# Mutating a helical minibinder against a mycobacterial secreted protein

The target was a secreted protein from Mycobacteriaceae, or possibly one domain of it. Its site was a patch of strands bearing exposed tryptophans and other nonpolar side chains, bordered by arginines and largely polar loops.

Target sequence: MTPLLRTASVLAALTIGVVSPAAWAAPDDVALNGTFTAVSDGQYAKTNESFRNEATVTATWTITSSCTTFQDCTGTLTSDQGWTAQLVYASQRWRATRTIPNWEPCPDGTAAPGTQTFTFWAKRLDAPDRDDRLIGWDETVGPSGACGINRWLTIRMPLTVTRIG

Starting binder, 88 residues: QNNFEELAEELMEFMEEFLEEMEEEFDFSEEELEFVADEFEFQFMEFIRDAAAENEDGDEDSPEDRQRLLQEHKERLQRFRERFRRRQ

Structure prediction before any mutation:
């Protein structure tokens, strides 16, 4: 057995050891994928910063996503309530935004649209099952000037997102 | 008589002081501050819900149980702060 074969084996082992710890910290470890139950808790909803009960909304979400960095992901959020939105991960939070047509009824019988934003993040960021339970906010905001009122209507509910598959 | 409101005020004061301490300890970006604010608001909401649930269990209003709940939420904020130290 020649010394060159042993030297080559040592170099290969060192190369593997140097790469392996960094390789299993891949960006797709952040990605969120699966089926979830999303609950917007209407019992603790706030309207313009004051508690006002709303109906609790329970939906099934299907989420797909992929990440280019540990801090940048994009995906799709599909609700069994009949809508789909782009989903992004940025600033340590998942976010999806959609428009609800005819969200705010007006006294004259018309209605203003609402912009609904779901913002959520893992409750236990340091656990291997971190994406099994997420917490956050379901917030809908109407436009300024809706119904002739120079004030935004904002309704915000606590959001819980729990994996079911 | 309504010790729940007093505890909620105490937690709010603690959170305001705690956030000021975190802002002095960490050089937060605007994005990090938004995340910290979201977490703090959600934890306050969880305290409200937890306190309401204890009152509905049919047990007498126990000062010891309310103080334990308050302390548990303060400790959760400390664990959240420690995660920022590790991530630096």
């Amino acid at each position: 057995m020649t010394p060159l074969l042993r030297t080559a084996s040592v170099l290969a082992a060192l190369t593997i050891g140097v790469v392996s710890p960094a390789a299993w910290a891949a960006p797709d470890d952040v990605a969120l994928n699966g089926t979830f139950t999303a609950v917007s808790d209407g019992q603790y909803a706030k309207t313009n910063e004051s508690f006002r009960n709303e109906a609790t909304v329970t939906a099934t979400w299907t989420i797909t996503s992929s990440c280019t960095t540990f801090q940048d992901c994009t995906g799709t959020l599909t609700s069994d309530q009949g809508w789909t939105a782009q989903l992004v991960y940025a600033s340590q939070r998942w976010r999806a935004t959609r428009t609800i047509p005819n969200w705010e009824p007006c006294p004259d019988g018309t209605a203003a649209p609402g912009t609904q934003t779901f913002t959520f993040w893992a409750k236990r960021l340091d656990a291997p099952d971190r994406d099994d339970r997420l917490i956050g906010w379901d917030e809908t905001v109407g436009p300024s000037g809706a119904c002739g009122i120079n004030r935004w209507l904002t309704i915000r509910m606590p959001l819980t997102v729990t994996r079911i598959g | 008589q309504n010790n729940f409101e007093e505890l909620a005020e105490e937690l709010m004061e603690f959170m305001e002081e705690f956030l000021e301490e975190m802002e002095e300890e960490f050089d937060f970006s605007e994005e990090e501050l938004e995340f910290v604010a979201d977490e703090f608001e959600f934890q306050f909401m969880e305290f409200i819900r937890d306190a309401a649930a204890e009152n509905e269990d049919g047990d007498e209003d126990s000062p010891e149980d309310r103080q334990r709940l308050l302390q548990e939420h303060k400790e959760r904020l400390q664990r959240f702060r420690e995660r920022f130290r590790r991530r630096q």

The binder made most of its contacts through helix 2, which lay across target W121, I135, W137 and P158, reaching target R93 at one end and Y44 at the other. Helix 3 met the loops alongside. Each round mutated the best design so far, called the template. Every structure and outcome here reflects a computed picture of the interface, with nothing measured at the bench.

## Round 1: F42S/R49I/R76T

Binder F42 sat centrally, against target W121, I135, G136, W137 and P158. Binder R49 paired with target D41 and leaned on Y44, while binder R76 lay near the similarly charged target K123.

The mutations were predicted to weaken binding greatly, and no reliable pose emerged. Removing the central aromatic ring seemed the likeliest cause, though the other changes may have contributed.

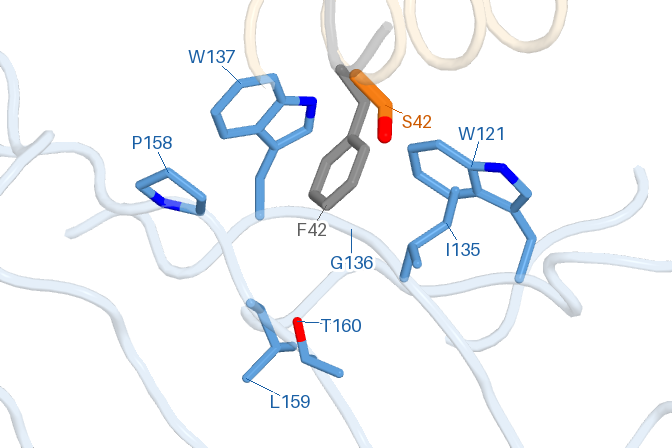
F42S overlaid on the template's pose near target W121, W137 and P158, with the old side chain gray, the new one orange and target residues blue. The close-ups each come from a single predicted structure, whose polar contacts are dashed; the description keeps to bonds found in a majority of the models.

## Round 2: F84W

Binder F84, in helix 3, had no consistent contact with the target. With tryptophan there, predicted affinity decreased.

The indole only grazed target Q92, and the binder shifted. Peripheral contacts formed, but binder F42 lost target W121 and binder M45 lost target P158, probably a poor trade.

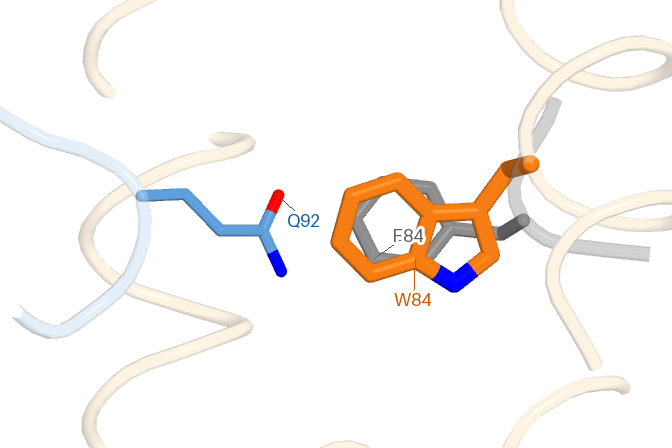
F84W beside target Q92.

## Round 3: F35D/E41Y/R49N

Binder F35 rested on target Q92, R93 and W121. Binder E41 lay against target W137 and formed a salt bridge with R156, close to the target's acidic E49. Binder R49 engaged target D41 and Y44.

Predicted binding was much weaker, and the binder could not be placed with confidence. Packing and charge pairing were plausibly disrupted all along the helix, so no single mutation could be blamed.

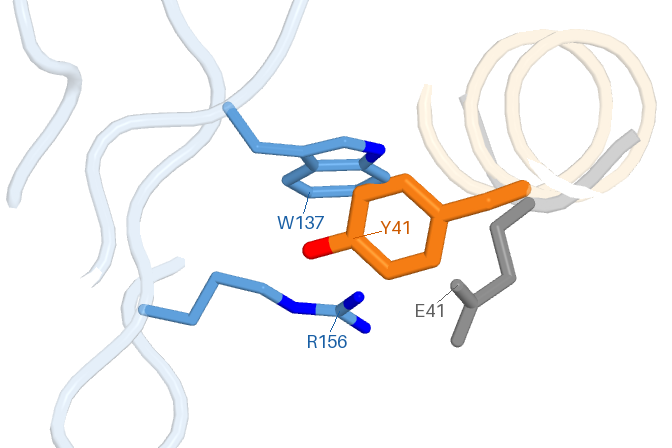
E41Y superimposed on the template's pose, with target W137 and R156.

## Round 4: E39R

Binder E39 was hydrogen-bonded to target W121. Reversing its charge was predicted to strengthen binding, and this variant became the template.

The arginine lay against W121, as suits a long cationic side chain beside an indole. The pose shifted: binder E34 gained a salt bridge to target R95, and binder D38 left target R93 while gaining packing and a backbone hydrogen bond with W137. Binder E31 lost its packing against target S91. The benefit may have come from the arginine's own contact, the reseated helix, or both.

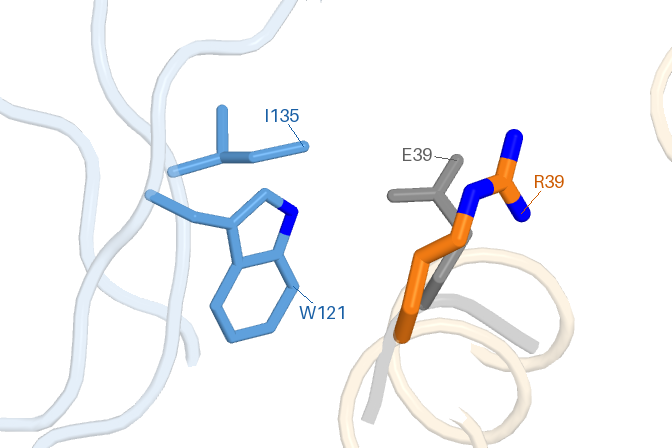
E39R with target W121 and I135.

## Round 5: E34Q/E56W/R83V

Binder E34 bridged target R93 and R95, binder E56 had no regular partner, and binder R83 rested against target D126. Predicted affinity decreased sharply.

In a shifted pose, Q34 only brushed target R93, W56 found no partner, and V83 met target L125. Neutralizing an acid that faced arginines was a reasonable suspect, but it was not tested alone.

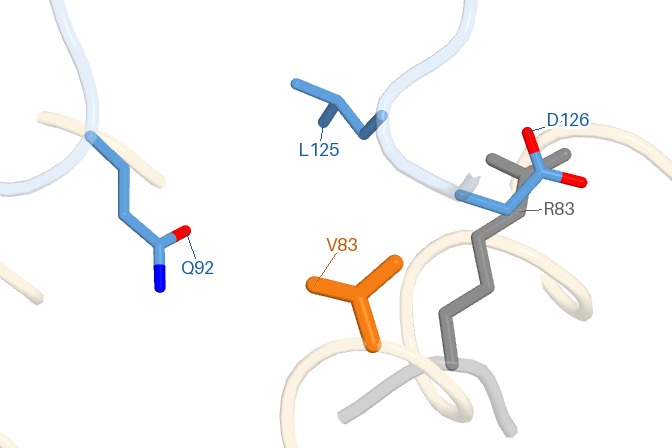
R83V near target Q92, L125 and D126.

## Round 6: R39A/F42Y/F47V

Binder R39 lay on target W121, binder F42 covered the central patch, and binder F47 made no lasting contact. Together these mutations were predicted to weaken binding.

A39 still touched W121, and Y42 kept the ring's contacts while adding a hydrogen bond to the backbone of target L159. However, the pose moved, with binder D38 returning to target R93 and binder E34 losing R95. That partial reversal of round 4 pointed toward R39A, although V47, still off the interface, could have disturbed the binder's own packing.

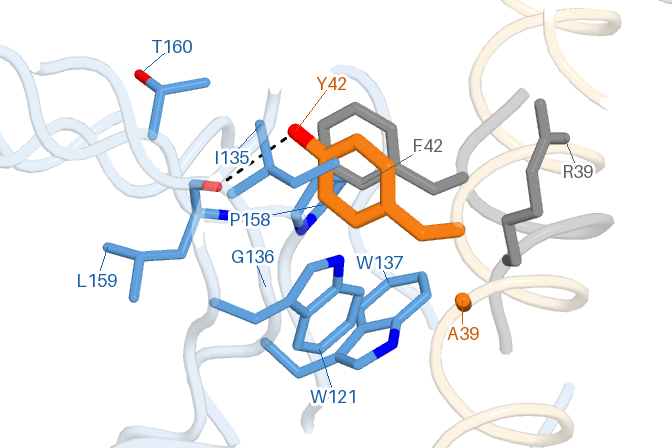
F42Y and R39A among target W121, W137, P158 and L159.

## Round 7: R39Q/E41A/R87P

In the template, R39 contacted target W121, E41 engaged target W137 and R156, and R87 skimmed target Q92. Predicted binding became far weaker, with no dependable pose.

Losing the arginine and the salt bridge could each have mattered, as could putting proline into helix 3.

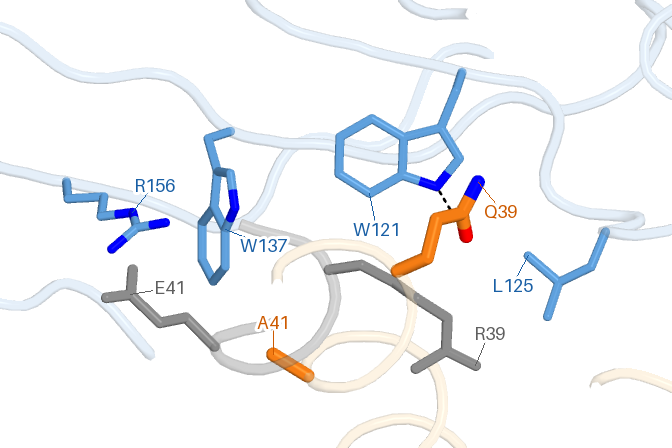
R39Q and E41A with target W121, L125, W137 and R156.

## Round 8: D59V

Binder D59 occupied a loop off the interface. Predicted affinity was essentially unchanged, and the template was kept. Valine made no persistent contact either, which probably explained the indifference.

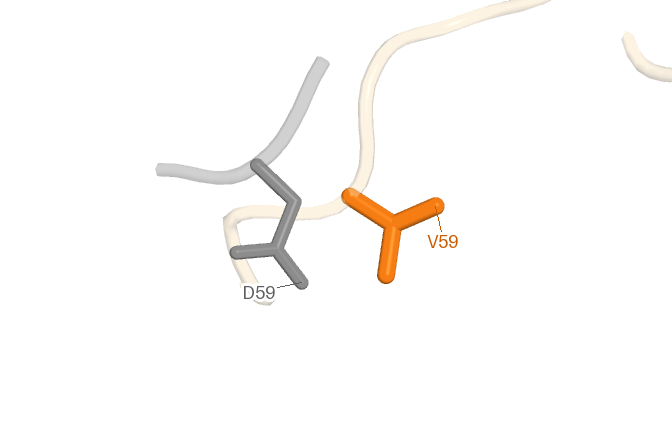
D59V, with no target residue near enough to show.

## Round 9: E31Y/E41Q/R49V

Binder E31 made a hydrogen bond to target S91 and a backbone hydrogen bond with R93. Binder E41 met target W137 and R156, and binder R49 lay against target Y44.

A large decrease in predicted affinity followed, and the complex had no trustworthy arrangement. As in rounds 3 and 7, the acid facing R156 was gone, a suggestive pattern, though other mutations accompanied it each time.

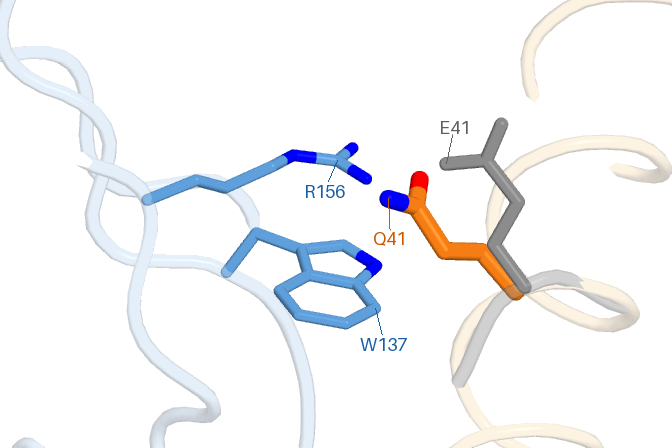
E41Q placed on the template's pose beside target W137 and R156.

## Round 10: F42Y/M45Y/R49K

Binder F42 occupied the central patch, binder M45 touched target Y44 and P158, and binder R49 also leaned on Y44. Predicted binding was stronger, and all three mutations joined E39R in the template.

Y42 retained the ring's packing and hydrogen-bonded to target T160 and the L159 backbone. Y45 kept methionine's partners and added packing and a hydrogen bond with target D41. K49 formed a salt bridge to that same aspartate while staying on Y44. Adding polar bonds without sacrificing packing apparently outweighed the loss of the links from binder E31 to target S91 and from binder E34 to target R95. The credit belonged to the set, since F42Y had also appeared in the unfavorable round 6.

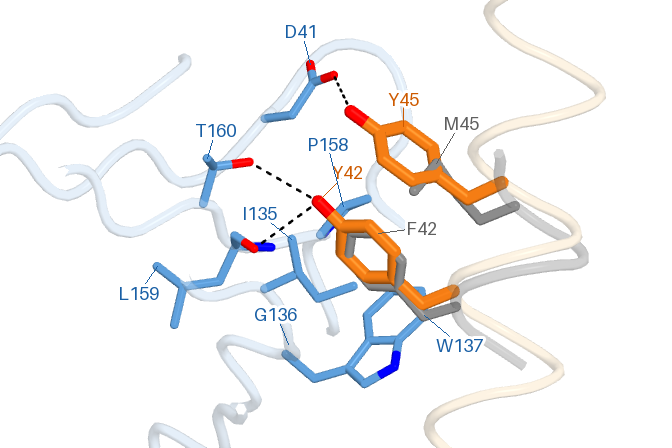
F42Y and M45Y with target D41, W137, P158, L159 and T160.

## Round 11: A37R

Binder A37 lay in helix 2 without a stable target partner. Arginine there was predicted to weaken binding.

R37 found no partner either, but the pose changed. Binder Y42 lost target W121 and binder E41 lost target K46, although binder E34 regained target R95 and binder I48 reached target F51. The effect looked indirect, and the contacts did not reveal why the binder moved.

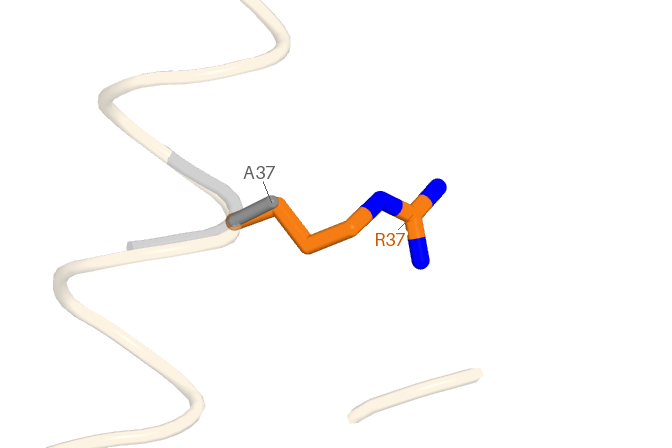
A37R, with the old binder overlaid on the new pose and no target residue within drawing range.

## Round 12: E31D

Binder E31 now made only its backbone hydrogen bond with target R93. Shortening it left predicted binding about the same, so the template stood.

Aspartate preserved that bond, which presumably did not need the longer side chain. Binder E34 recovered its salt bridge to target R95 without evident benefit.

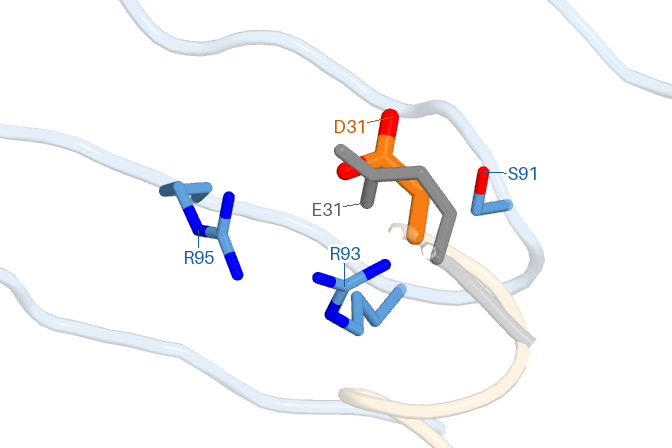
E31D near target S91, R93 and R95.

## Round 13: E5Q

Binder E5, in helix 1, had no sustained contact with the target. Predicted affinity hardly moved, and the mutation was not retained. Glutamine also stayed off the interface, suggesting that this charge mattered little.

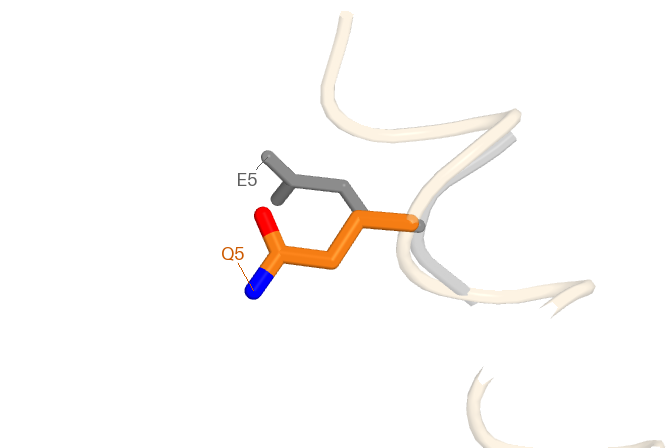
E5Q, with the old binder superimposed on the new pose and no target residue close enough to draw.

## Round 14: E31F/D38Y/F84L

Binder E31 had its backbone bond with target R93, and binder F84 grazed target Q92. Binder D38 nestled against target W121 and W137, with a backbone hydrogen bond to W137 and a salt bridge to R156.

The combination was predicted to weaken binding severely, leaving no credible pose. Tyrosine may have been too bulky beside the tryptophans, but its effect could not be separated from the others.

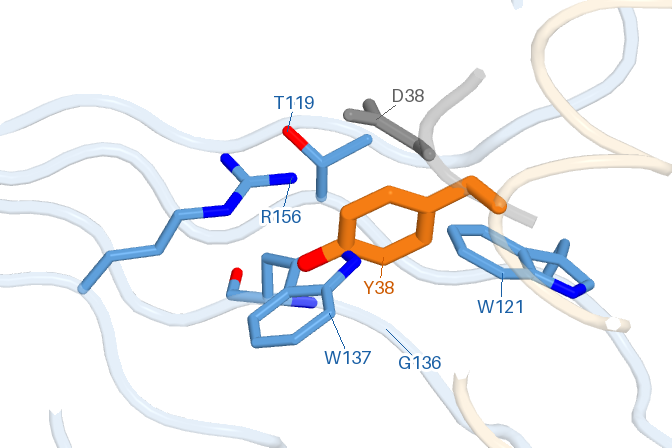
D38Y laid over the template's pose among target T119, W121, W137 and R156.

## Round 15: F35V

The ring of binder F35 spanned target Q92, R93 and W121. With valine, predicted affinity decreased.

V35 reached only R93, and the binder shifted. New hydrogen bonds, from binder E31 to target S91 and from binder R39 to the target Q92 backbone, evidently did not compensate. The position seemed to need a broad side chain.

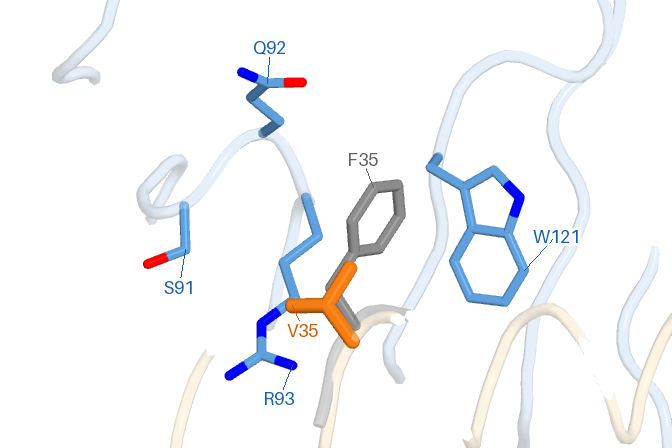
F35V with target S91, Q92, R93 and W121.

## Round 16: E31Y

Binder E31, with its backbone bond to target R93, was changed to tyrosine, this time alone. Predicted binding was weaker.

Y31 lost that bond and made only glancing contact with target S91 and R93, while binder F35 came off target W121. A ring probably fitted this basic edge less well than an acid, which may also have contributed in rounds 9 and 14.

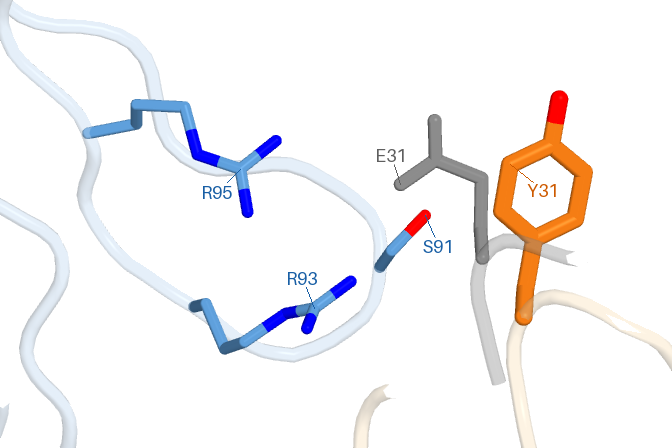
E31Y beside target S91, R93 and R95.

## Round 17: F4M/D38M/F84W

Binder F4 lay off the interface, binder D38 engaged target W121, W137 and R156, and binder F84 lightly touched target Q92. There was no appreciable change in predicted affinity, and the template remained.

M4 stayed out of contact, and W84 settled against Q92. M38 gave up the salt bridge but kept the tryptophan contacts and backbone bond, and also reached target R93 and T119. Extra packing may have replaced the charge pair. Since F84W alone had been unfavorable in an earlier template, opposing effects could also have cancelled.

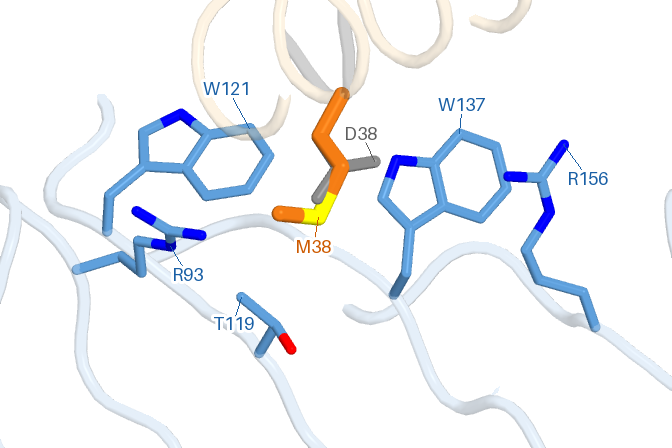
D38M among target R93, T119, W121, W137 and R156.

## The final design

The best design came from round 10 and carried E39R/F42Y/M45Y/R49K. Its predicted binding was stronger than that of the starting binder, and its interface was modelled with confidence.

Final sequence: QNNFEELAEELMEFMEEFLEEMEEEFDFSEEELEFVADRFEYQFYEFIKDAAAENEDGDEDSPEDRQRLLQEHKERLQRFRERFRRRQ

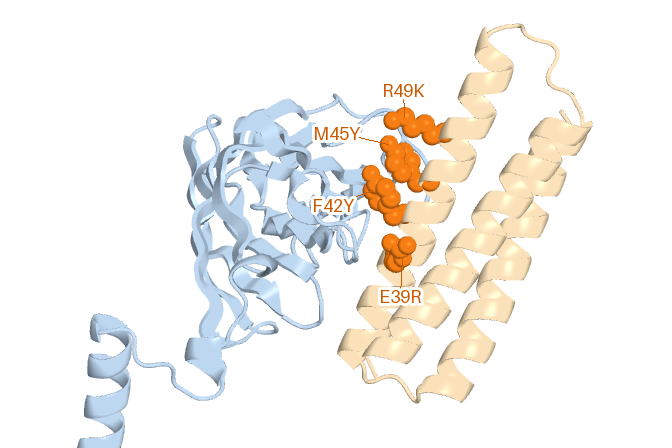
The whole final complex, with the target pale blue, the binder pale orange and side chains that differ from the start as orange spheres.

## What this target wants from a binder

The predictions favored a helix presenting broad side chains to the target's tryptophans and their neighbors. That meant phenylalanine at binder position 35 and arginine at 39 against target W121, each supported by a single mutation, and an aromatic ring at 42. As a group, binder Y42, Y45 and K49 were preferred, combining packing with polar bonds to target L159, T160 and D41.

Around that center, the predictions favored acids at binder 34, facing target R93, and at 41, facing target K46 and R156, although this evidence came from combined mutations. Binder position 31 accepted either acid, and 38 accepted aspartate or, in one combination, methionine.

The changes to avoid were small side chains at binder 35, a ring at 31 and arginine at 37, and, less certainly, a small residue at 42 or a ring at 38. Tryptophan at 84 showed no predicted advantage, nor did removing the charges at 5 and 59, away from the interface.